# A minibinder and its variants against a ureidoglycine aminohydrolase cupin domain

The starting design is a 72-residue, three-helix minibinder that lies against the strands and loops of its target, an (S)-ureidoglycine aminohydrolase cupin domain-containing protein from Actinomycetes.

Target sequence: MTALPAAGTAVVDLVLAHEPLPADEVMSGAPTTAIAVLDDTGDREIGIWEMTPGTARDTEVDELFIVLSGRAIVVFEDPWLPDLEVGPGSVVRLAEGMRTTWTVTETLRKVYIA

Starting design: SEQKREAMAKIIAVIKELLSVVQTEEDRAYVISKIIEFATRYMGENPSFHKIVKYLRLLRKVLREIKAKNAQ

This is the structural model for those sequences.
Amino acid sequence: MTALPAAGTAVVDLVLAHEPLPADEVMSGAPTTAIAVLDDTGDREIGIWEMTPGTARDTEVDELFIVLSGRAIVVFEDPWLPDLEVGPGSVVRLAEGMRTTWTVTETLRKVYIA
Amino acid sequence: SEQKREAMAKIIAVIKELLSVVQTEEDRAYVISKIIEFATRYMGENPSFHKIVKYLRLLRKVLREIKAKNAQ
């Protein structure tokens, strides 16, 4: 079980291991993603997600996220919602089943709670 | 990678627990359908770590649902 230390964890400078997104998810560019799980109790997960510039589609799961750095536009394809621009300080809730398209213009790093 | 292997082990453990806690044929059918639906959506031949983590989250949500239903 992965657990946050009592003193907390500084997340802004963590070096993350990136991998390319599968070609069938990529609409433009050559984006890569990384995820580091910081806390996992089974009932709650806290972690870091990062995506480099490019456009990719995804199907979301329940999570709350806070953007630490970067810039992206999230397009909600189903259910439809207005386009969402995110950057440092954005707080967003995603729901299971949302089909989204992420266009990242500056490498985006977010903390998530799921 | 090591992270992927650890997450896959957690997925296997959750699936085993799901199948062990279902108490009715209706719930068993529901659980099996969700395992398959989510695997089809997220778990291709070489899923990214991000997809594996999403699959695990969804399976855990189903497990919480079944456990809550069992406690009624």

Helix 3 supplies most of the interface. Its F49 and V53 rest on target I35, its H50 meets target W49, and its K54, R57 and L58 gather around target V61. Much of the surrounding target surface is acidic and pairs with lysines and arginines from helices 1 and 3.

All structures and outcomes here come from computation, with nothing measured in the laboratory.

## 1. L58H

Binder L58, in helix 3, lies against target V61 and E96. Histidine here is expected to reduce affinity, so the start remains the running best. The mutant cannot be placed reliably on the target, leaving its contacts unknown. A polar ring may suit the greasy valine less well than leucine does.

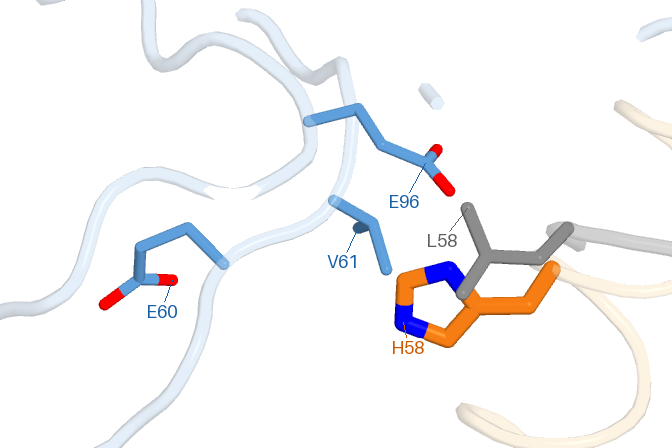
L58H beside target E60, V61 and E96, with the old side chain gray, the new one orange and target residues blue. The close-ups each come from a single predicted structure, whose polar contacts are dashed; the discussion ignores those that don't recur across predictions.

## 2. L19F

Binder L19, in helix 1, has no consistent partner on the target. With phenylalanine, predicted affinity is essentially unchanged, and leucine stays. The ring finds no partner either, which probably explains the indifference.

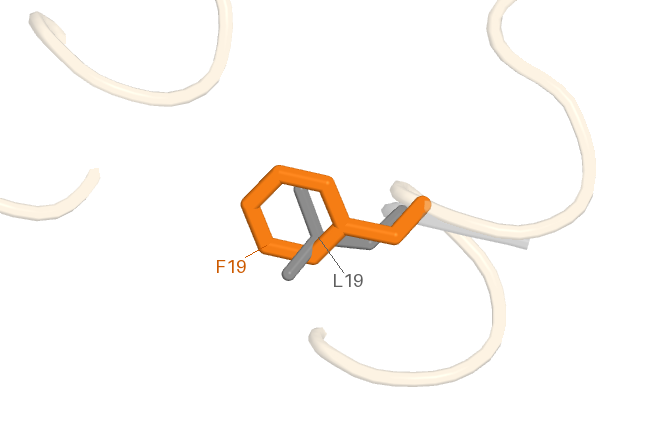
L19F, with no target residue near enough to draw.

## 3. K51Y

In helix 3, K51 forms salt bridges with target E25 and D58. Tyrosine is expected to leave affinity about level and is not kept. It leans on target P22, while binder Q3 and E6 gain hydrogen bonds to the target's V37 backbone and T2, respectively. These may offset the lost salt bridges, including that of binder K54 with target E60.

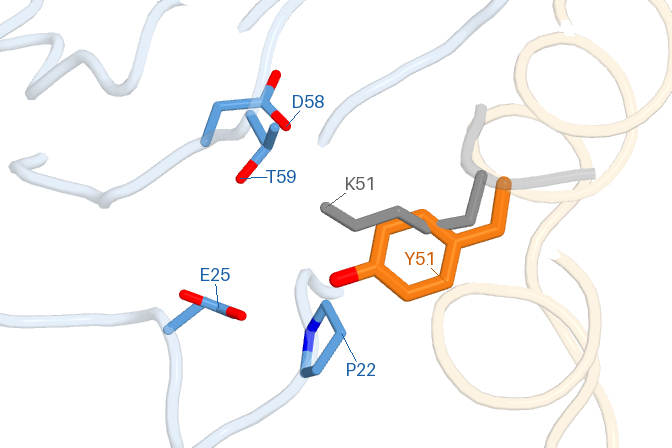
K51Y with target P22, E25, D58 and T59.

## 4. R57K

Helix 3's R57 pairs with the charges of target E45 and E63 and lies along E45, V61, Y112 and A114. Lysine makes little predicted difference, so arginine remains. The new side chain touches only target V61 and A114, suggesting that those salt bridges add little net benefit.

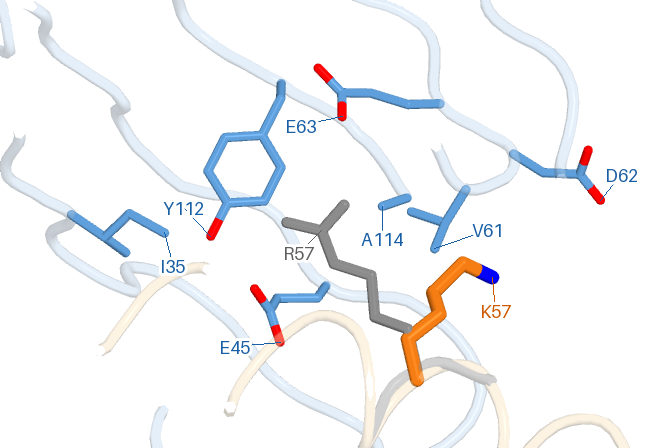
R57K among target E45, V61, E63, Y112 and A114.

## 5. H50A

Binder H50, early in helix 3, rests against target W49 and hydrogen-bonds to it. Affinity is expected to hold steady with alanine, which is not adopted. A50 touches target I35, and binder S48 and F49 pick up target E19 and V37, respectively, perhaps compensating for the missing ring.

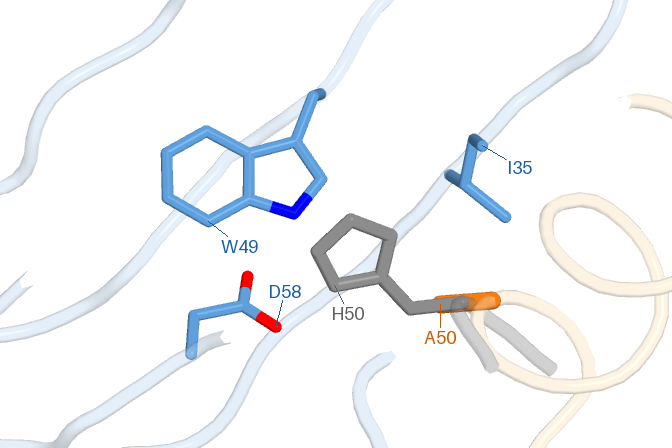
H50A near target I35, W49 and D58.

## 6. F38Y/Y42F

In helix 2, F38 grazes target E96, while Y42 sits on target T59 and hydrogen-bonds to its backbone. The pair is predicted to be neutral and is set aside. Y38 still only grazes its neighbor. F42, lacking a hydroxyl, loses the hydrogen bond but touches both T59 and V61 of the target, possibly an even trade.

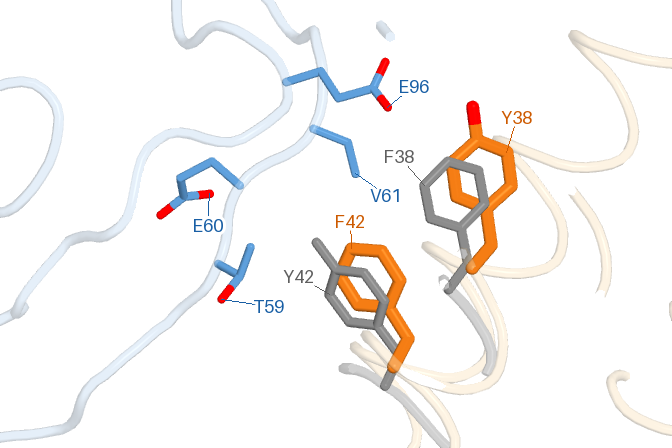
F38Y/Y42F with target T59, E60, V61 and E96.

## 7. R64S

Late in helix 3, R64 hydrogen-bonds to the backbone of target G42. No appreciable change in affinity is expected from serine, and the start is still the running best. S64 makes no lasting contact, so this peripheral bond seems dispensable, although a new salt bridge from binder R41 to target E96 may compensate.

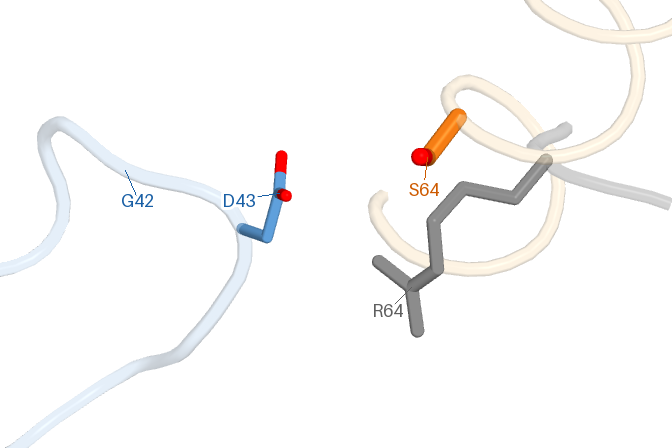
R64S beside target G42 and D43.

## 8. V53L

Binder V53, in helix 3, touches target I35. Leucine is expected to enhance affinity, and this mutant becomes the running best. The longer side chain reaches target V37 as well as I35. Fuller coverage of this hydrophobic patch probably outweighs the loss of salt bridges from binder K51 to target D58 and binder K54 to target E60.

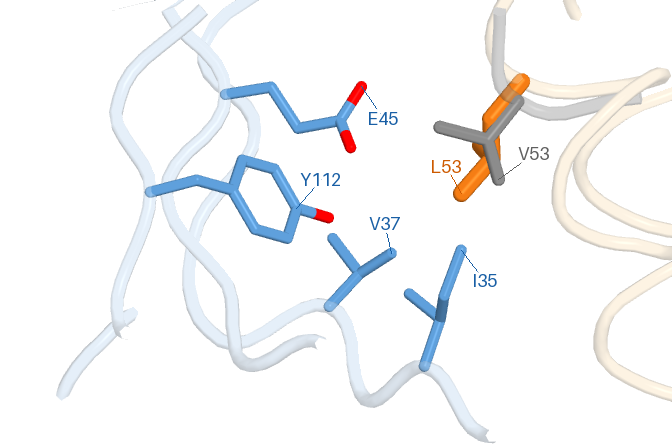
V53L with target I35, V37, E45 and Y112.

## 9. K51V/K54Q

On helix 3, K51 now pairs with target E25, while K54 pairs with target D58, hydrogen-bonds to the T59 backbone and touches V61. Together the replacements are expected to reduce affinity, so both lysines stay. Q54 preserves the backbone bond and packing, but V51 merely brushes target E25, and the salt bridges vanish. Binder H50 also loses target W49, and L53 loses target V37. Removing positive charge beside an acidic surface is a plausible cause, though neither replacement can be blamed alone.

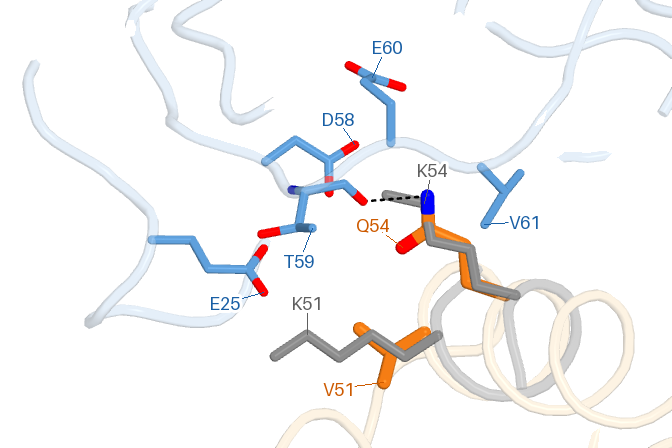
K51V/K54Q facing target E25, D58, T59, E60 and V61.

## 10. S48T

In the loop before helix 3, S48 only skims target E19. Threonine is expected to enhance affinity and joins V53L in the running best. T48 nestles against target E19 and P22, and binder K54 regains its salt bridge with target E60. The added methyl group likely fills a small gap against the target loop.

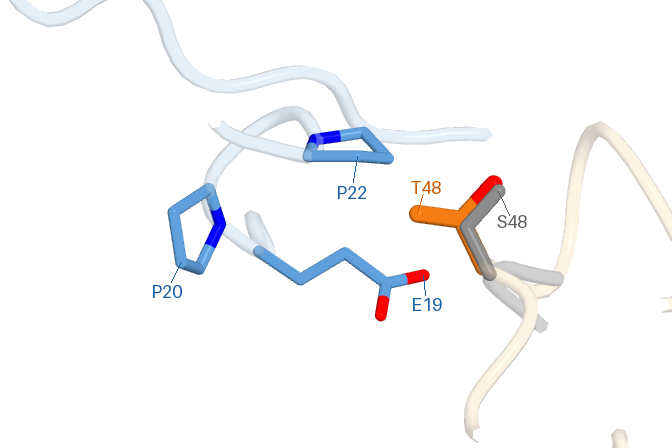
S48T beside target E19, P20 and P22.

## 11. R41E/F49Y

Helix 2's R41 rests on target T59. Helix 3's F49 covers target I35 and V37 and makes a backbone hydrogen bond to E19. Predicted affinity hardly moves, and neither replacement is kept. E41 adds a hydrogen bond to target T59 and a salt bridge with target R99, while Y49 loses target V37. Gains and losses may cancel.

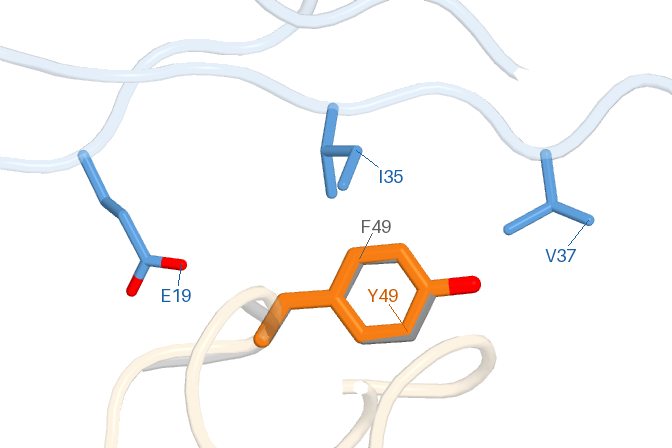
F49Y with target E19, I35 and V37.

## 12. R41T/L53F

Binder R41 touches target T59, and binder L53 spans target I35 and V37. This combination is expected to reduce affinity and is dropped. Both new residues keep the same partners, so the contacts do not explain the result. The rigid phenyl ring might fit less comfortably, but its effect is not isolated.

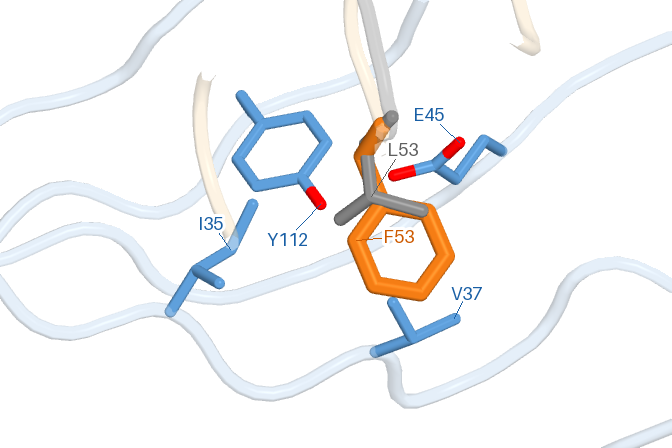
L53F near target I35, V37, E45 and Y112.

## 13. R41V/L53M

The same binder residues, R41 on target T59 and L53 on target I35 and V37, now become valine and methionine. Reduced affinity is expected, leaving the running best as it was. V41 retains its contact, but M53 leaves the hydrophobic patch and just grazes target E45. Binder R60 also loses target D40 and G42. Uncovering the patch may be costly, though V41 could contribute.

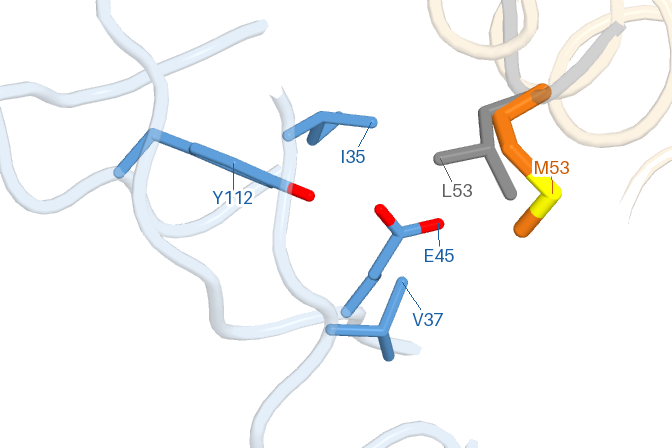
L53M near target I35, V37, E45 and Y112.

## 14. K51Y

Tyrosine again replaces binder K51, which pairs with target E25 in a design now carrying S48T/V53L. The replacement is expected to reduce affinity sharply and is discarded. Y51 finds no stable contact, binder R41 and Y42 lose their respective packing and hydrogen bond at target T59, and binder K54 loses target E60. In mutant 3, tyrosine could lean on target P22. Binder T48 now lies there, which may deny the ring that compensation.

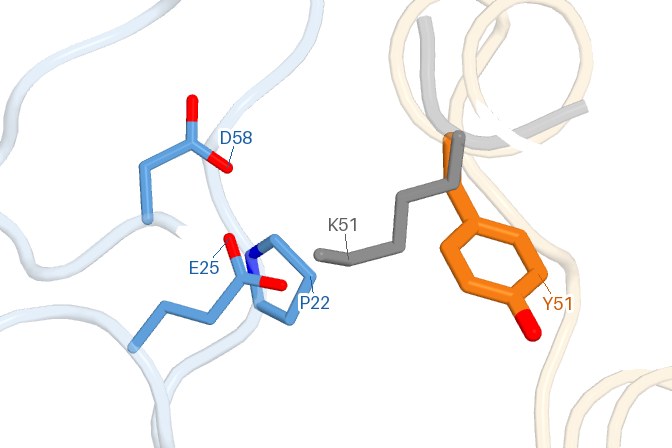
K51Y with target P22, E25 and D58.

## 15. F49L/H50Q

Binder F49 contacts target E19, I35 and V37, while H50 lies against target I35 and W49, hydrogen-bonding to the latter. Changing both is expected to enhance affinity, and the pair enters the running best. L49 gives up target V37, but Q50 keeps histidine's contacts and adds a hydrogen bond to target D58. Binder Q3 also bonds to the backbone of target I35 and V37. The richer polar network may explain the gain, which belongs to the pair jointly.

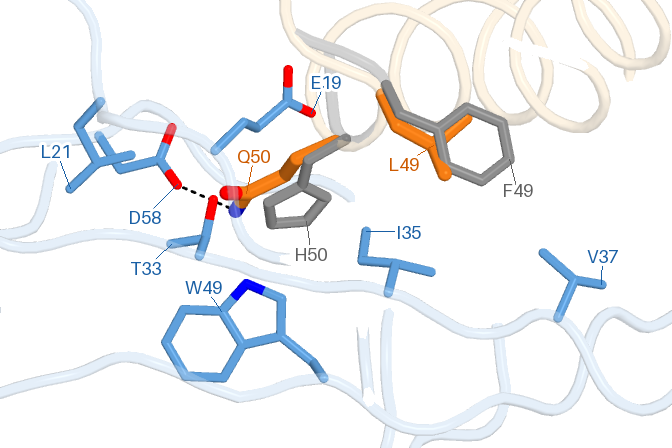
F49L/H50Q among target E19, I35, V37, W49 and D58.

## 16. R57V

Binder R57 forms salt bridges with target E45 and E63 and rests on Y112 and A114. Valine is expected to give similar affinity and is not carried forward. It sits against target E45, V61 and A114 without any charge pairing. As with lysine earlier, modest packing seems sufficient here.

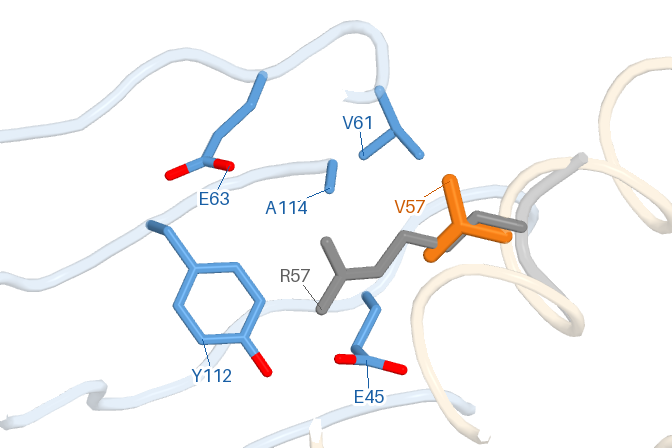
R57V with target E45, V61, E63, Y112 and A114.

## 17. Q50H/R57V

Binder Q50 engages target I35, W49 and D58, and binder R57 meets target E45, E63, Y112 and A114. Predicted affinity is about the same with both replaced, so the running best stands. V57 packs as before, while H50 lacks the hydrogen bond to target D58. Since R57V alone is also neutral, that bond appears inessential, at least alongside valine.

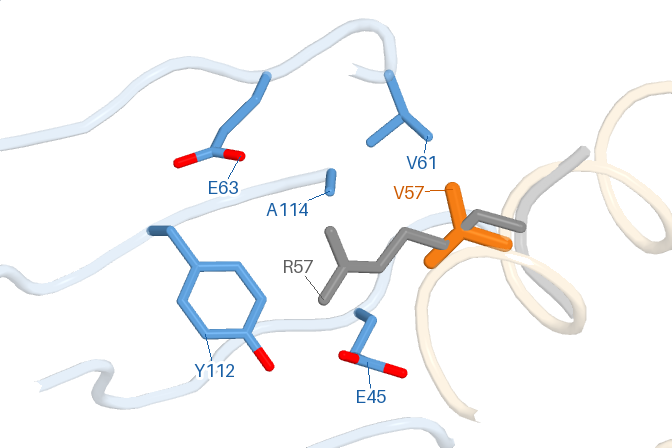
R57V in the double mutant, with target E45, V61, E63, Y112 and A114.

## What this target wants from a binder

The best design overall carries S48T/F49L/H50Q/V53L and is expected to have much higher affinity than the start.

Final design: SEQKREAMAKIIAVIKELLSVVQTEEDRAYVISKIIEFATRYMGENPTLQKILKYLRLLRKVLREIKAKNAQ

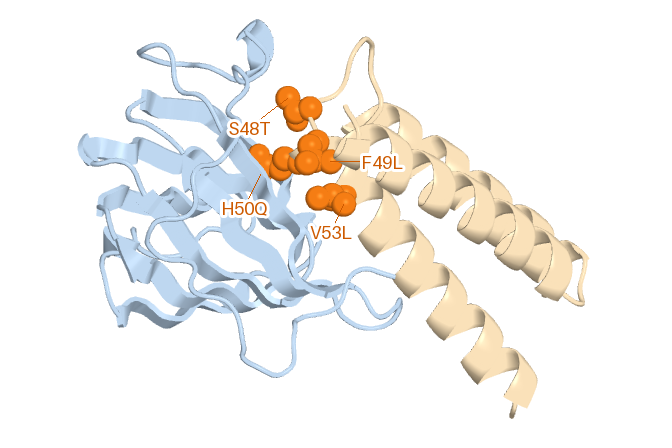
The final complex, with the target pale blue, the binder pale orange and side chains that differ from the start as orange spheres.

The predictions favor a snug hydrophobic center. Leucine at binder position 53 covers target I35 and V37, leucine at 58 rests on target V61, and threonine at 48 fits against target E19 and P22. Binder L49 and Q50 are favored as a pair, combining packing with hydrogen bonds.

Around this center, the modelled interface matches positive binder residues to target acids: K4 to E19, K10 and R60 to D40, K51 to E25, K54 to D58 and E60, and K61 to D62 and E96. Of these, only K51 and K54 are varied here. Not every charge appears necessary, since binder position 57 tolerates valine and 64 tolerates serine.

In the binder, the predictions argue against histidine at 58, removing K51 and K54 together, and tyrosine at 51 once T48 and L53 are present. They also disfavor phenylalanine or methionine at 53, at least when R41 is replaced alongside.